# Minibinder mutations against a Cetobacterium DUF4402 protein

The target is a DUF4402 domain-containing protein from an unclassified Cetobacterium.

Target sequence: MRKILMLSTLFGVVSLNLLSNEGQSNQAIMQINAKVLKPLTVKADKDLEFGDILPGTFNQAFSSFSLQGESNSKVRITFEGVKSEGDSFRVPLKNGNNSFTILFNCTQINKPGEWITPGNDVIELSDSGKQILNIAASTDVSRDQAPGIYSGNFTLKARYN

Starting binder sequence: MSVLEEIEKVLEELFEIVMTIKFAIKRLKKRRGELEKRGKKPIKKPPNIDDALIEIEEKLKKLEEQEKEFEKLMEEVSKYLKEEEAAQ

All structures, and all judgments of whether binding rises, falls or holds, are computed rather than measured.

## 1. Position 78

Mutating S to A at position 78 is thought to leave the binder much better able to bind the target. In the binder's second helix, S78 has no stable target contact, whereas A78 rests against target loop residue N110. Binder M74 also gains contact with target P112, and binder E85 hydrogen-bonds to target S126, although some other contacts disappear. Alanine favors helices and is less polar than serine, which may help seat this helix. The candidate becomes the current lead.

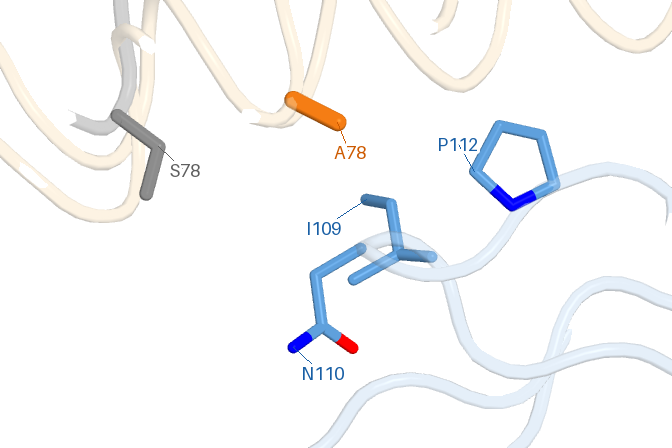
S to A at position 78 near target I109, N110 and P112, with the old binder overlaid on the new pose (old side chain gray, new orange, target residues blue). These views use one predicted model apiece and draw its polar contacts as dashes; the text counts only contacts that most of the models share.

## 2. Positions 74 and 75

For M to E at position 74 with E to P at position 75, the predicted effect on binding is strongly unfavorable. Binder M74 lies against target P112 and binder E75 grazes it, but neither replacement holds a target contact. The new contacts of binder A78 and E85 also vanish. Charging a nonpolar contact and placing proline within the second helix are both plausible causes. The current lead stays.

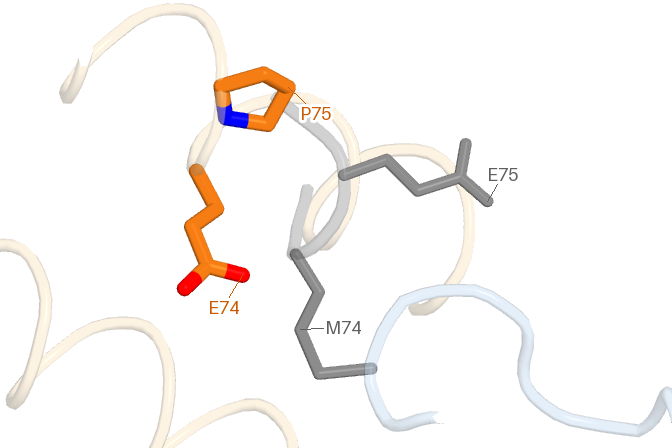
M to E at position 74 and E to P at position 75, with the old binder overlaid on the new pose and no target residue close enough to draw.

## 3. Positions 12 and 23

When E to A at position 12 and F to Q at position 23 are applied, predicted binding should persist roughly unchanged. Both lie in the first helix, where position 12 touches the target only lightly. Binder Q23 keeps the phenylalanine's contacts with target F58 and Q60 but loses F62 and S138. A new salt bridge from binder R27 to target D140 may compensate. Neither mutation is retained.

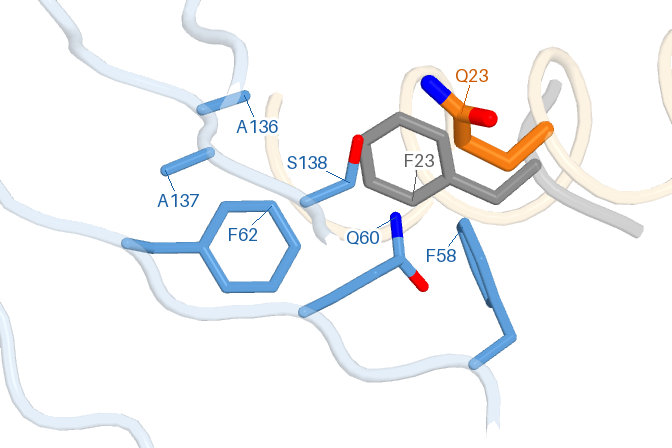
F to Q at position 23, with target F58, Q60, F62 and A136 to S138.

## 4. Positions 50 and 77

In the model, D to P at position 50 with V to A at position 77 renders the binder stickier toward the target. Neither position has a stable target contact before or after, so contacts do not explain the gain. Proline is often tolerated near the start of a helix, where position 50 sits, and alanine favors helices more than valine does, so the benefit may lie in the binder's fold. Both mutations enter the current lead.

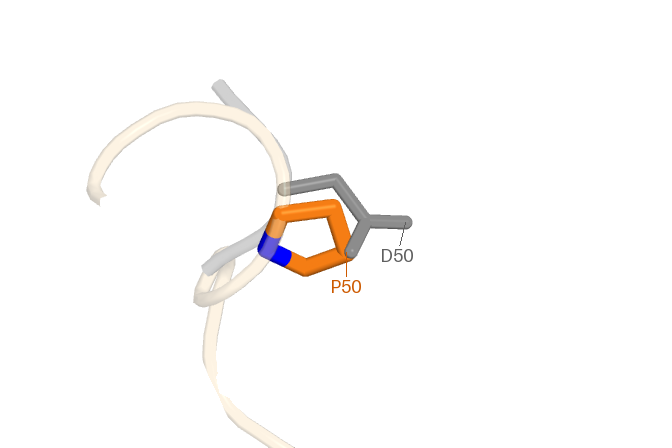
D to P at position 50, with no target residue close enough to draw.

## 5. Position 12

E to A at position 12, now alone, is predicted to be affinity-neutral. Both side chains merely brush target strand residue N134, suggesting that the glutamate's charge contributes little here. The current lead is unchanged.

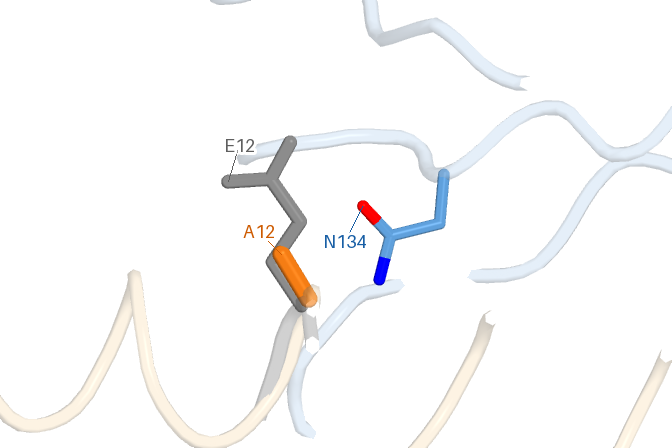
E to A at position 12, with target N134.

## 6. Positions 19 and 85

M to S at position 19 with E to D at position 85 has essentially no effect on predicted binding. In the first helix, binder M19 spans target F62, W115 and A136, while the small, polar serine reaches only F62. Near the end of the second helix, binder D85 keeps the glutamate's hydrogen bonds to target S126 and S128 and adds one to the backbone of D127, though close to that residue's like charge. The mutations may offset each other, or both may matter little. Neither is kept.

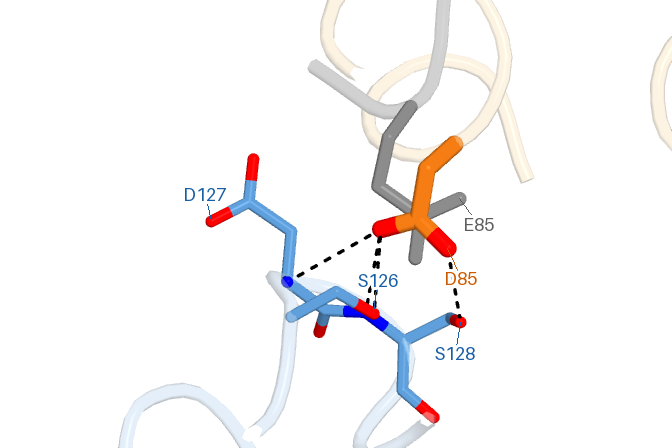
E to D at position 85, with target S126, D127 and S128.

## 7. Positions 19 and 23

M to F at position 19 with F to I at position 23 is thought to leave the binder far less able to bind. Binder F19 exchanges target W115 for N105. Binder I23 keeps only target F58 from the phenylalanine's broad strand footprint, and binder T20 stops packing against target Q60. A rigid ring at 19 or a short, branched side chain at 23 may fit this surface poorly, but their effects are not separated. The current lead stands.

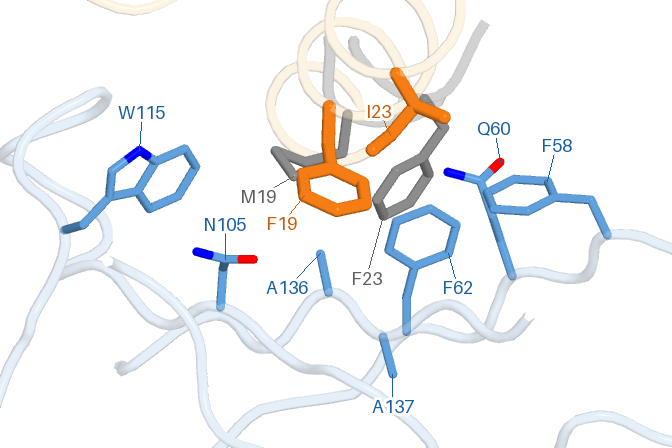
M to F at position 19 and F to I at position 23, with target residues including F58, Q60, F62, N105 and W115.

## 8. Positions 12 and 85

For E to I at position 12 with E to D at position 85, the computed verdict on binding is favorable. Binder I12 lightly touches target I109 and I132 as well as N134, offering a nonpolar neighbor to those isoleucines. Binder D85 again adds the hydrogen bond to the target D127 backbone. Either could help, and neither is tested alone. Although binder A78 loosens from target N110, this candidate becomes the current lead.

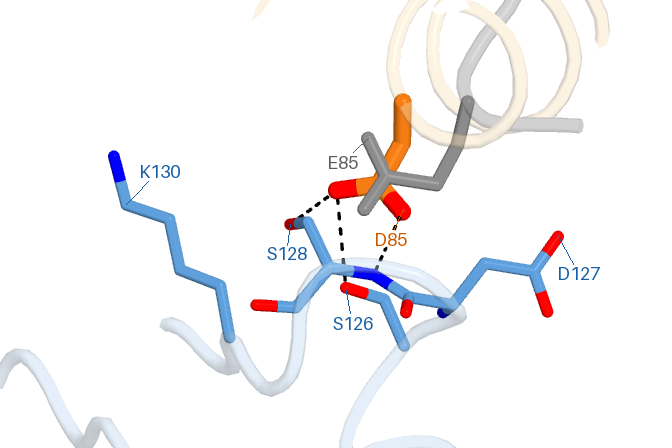
E to D at position 85, with target S126, D127, S128 and K130.

## 9. Positions 20 and 81

With T to H at position 20 and L to V at position 81, predicted binding should weaken. Binder H20 preserves the hydrogen bond to target Q60 and reaches F62, but binder F23 loses F62, perhaps displaced by the larger histidine. In the second helix, the shorter V81 gives up leucine's light contact with target I109 and N110. Either mutation could be responsible, and both are dropped.

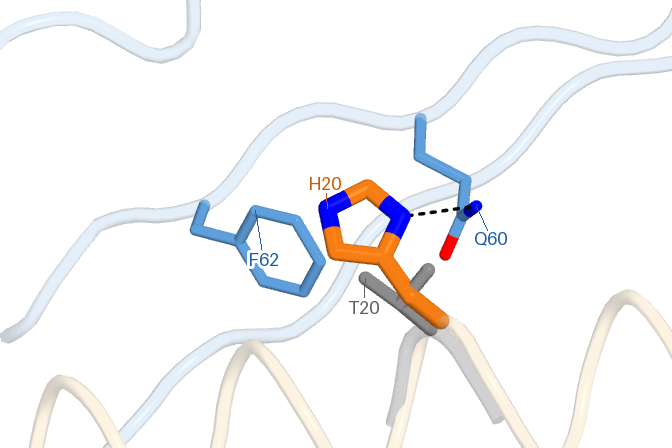
T to H at position 20, with target Q60 and F62.

## 10. Position 78

A to L at position 78 renders the modelled binder no more or less sticky toward the target. Alanine now only grazes target N110, whereas leucine presses against N110 and P112. Binder F15 meanwhile loses target I135. The site apparently accepts either helix-favoring nonpolar residue without rewarding extra bulk. The current lead keeps alanine.

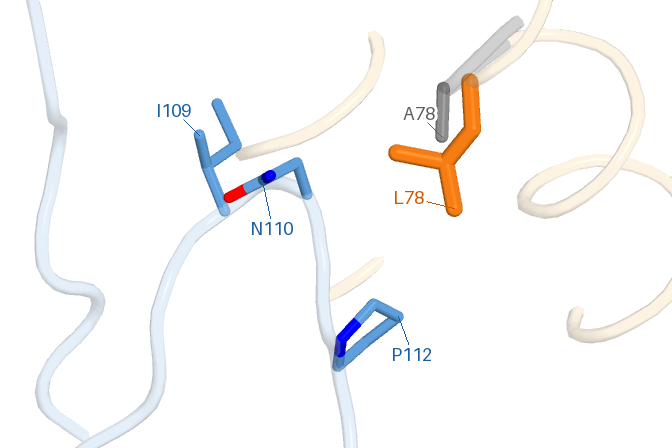
A to L at position 78, with target I109, N110 and P112.

## 11. Positions 15 and 86

F to M at position 15 with A to V at position 86 is predicted to reduce affinity. In the first helix, binder F15 covers target T107, W115 and N134 to A136. Methionine keeps T107 and N134 and gains P112, but releases the rest. Binder V86, late in the second helix, meets target D127 more closely than alanine does. Losing the ring is a plausible cause, though not isolated here. The current lead stays.

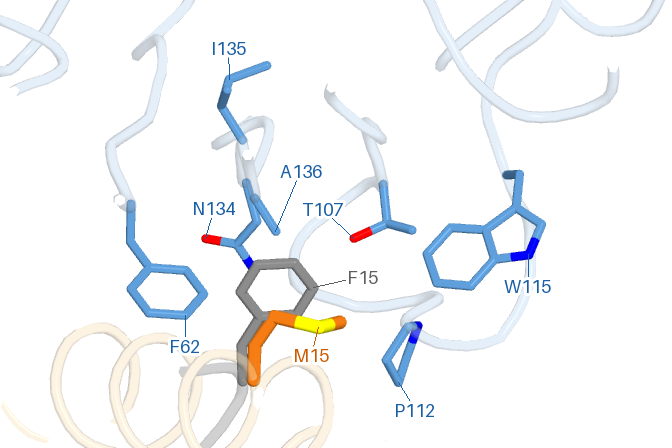
F to M at position 15, with target residues including T107, P112, W115 and N134 to A136.

## 12. Positions 23 and 46

F to M at position 23 with P to L at position 46 weakens predicted binding. Binder M23 keeps target F58 and Q60 but loses F62 and S138, and binder T20 loses its hydrogen bond to Q60. Glutamine at 23 makes the same reduced contacts in a neutral candidate, so these alone do not explain the decline. The lost hydrogen bond may matter, as may removing proline from a binder loop that has no stable target contact at position 46. Neither mutation is retained.

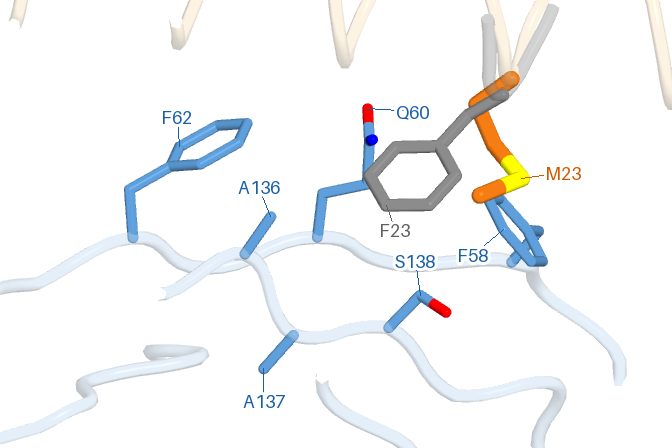
F to M at position 23, with target F58, Q60, F62 and A136 to S138.

## 13. Position 27

R to F at position 27 is thought to leave the binder less able to bind. Both side chains lie against target F58 from the first helix. Elsewhere, binder D85 stops packing against target S128 while other contacts form, so the contacts offer no clear explanation. Arginine's charge may suit a site within reach of target D140. The current lead is unchanged.

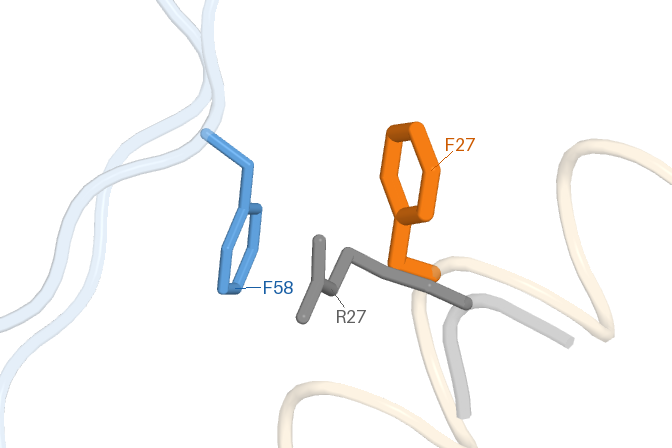
R to F at position 27, with target F58.

## 14. Position 15

For F to I at position 15, the computed effect on binding is unfavorable. Binder I15 keeps target N134 and picks up loop residues I109 and P112, but leaves T107, W115, I135 and A136. Methionine also loses the last three, suggesting that this pocket needs a broad aromatic ring and not just a hydrophobic side chain. The current lead keeps phenylalanine.

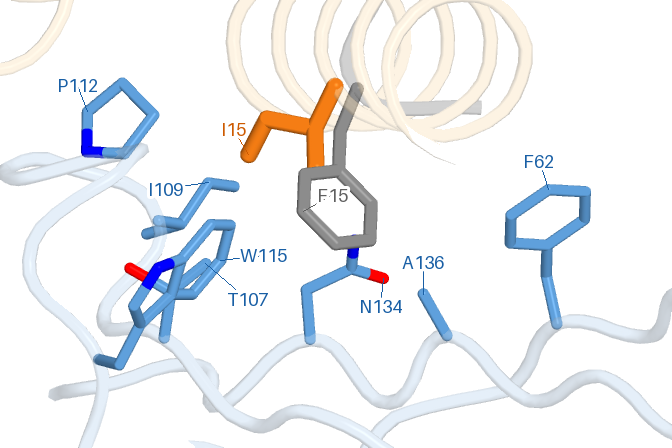
F to I at position 15, with target residues including T107, I109, P112, W115, N134 and A136.

## 15. Position 16

When E to M at position 16 is applied, predicted binding should remain about the same. Both residues rest against target F62 from the first helix, so a long side chain appears sufficient, charged or not. The mutation is not adopted.

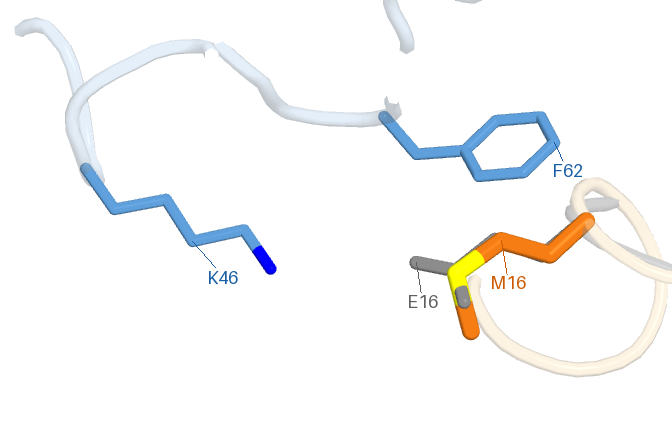
E to M at position 16, with target K46 and F62.

## Final design and target preferences

Candidate 8 is the best overall, with a confidently modelled interface and predicted binding far better than the starting binder's. It carries E to I at position 12, D to P at 50, V to A at 77, S to A at 78 and E to D at 85.

Final binder sequence: MSVLEEIEKVLIELFEIVMTIKFAIKRLKKRRGELEKRGKKPIKKPPNIPDALIEIEEKLKKLEEQEKEFEKLMEEAAKYLKEEDAAQ

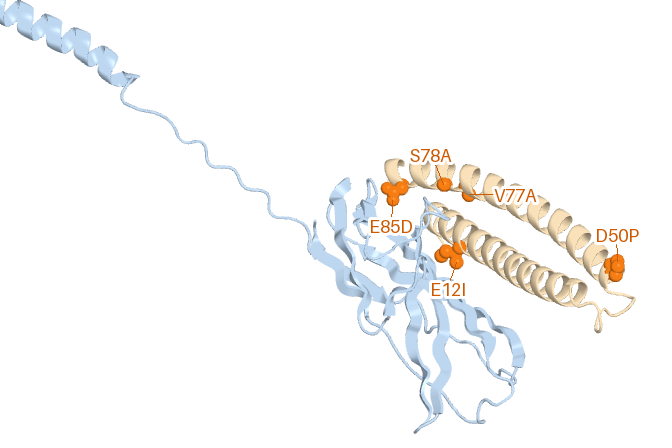
The final complex, with the target pale blue, the binder pale orange and side chains that differ from the start as orange spheres.

The predictions favor a first helix laid along the target's strands, with binder F15 against target T107, W115 and N134 to A136. Binder M19 and F23 extend this nonpolar face toward target F58 and F62, although serine and glutamine, respectively, are tolerated in paired mutations. Binder T20 hydrogen-bonds to target Q60, and arginine is preferred to phenylalanine at 27. Binder E8 pairs with target K130 and L11 meets target I109, but neither is varied.

On the second helix, the predictions favor alanine or leucine at 78 near target N110. The best design also places methionine at 74 against target P112, and aspartate at 85 to accept hydrogen bonds from target S126 to S128. The predictions argue against serine at 78 and nonaromatic residues at 15, and most strongly against pairing E74 with a mid-helix P75, or F19 with I23.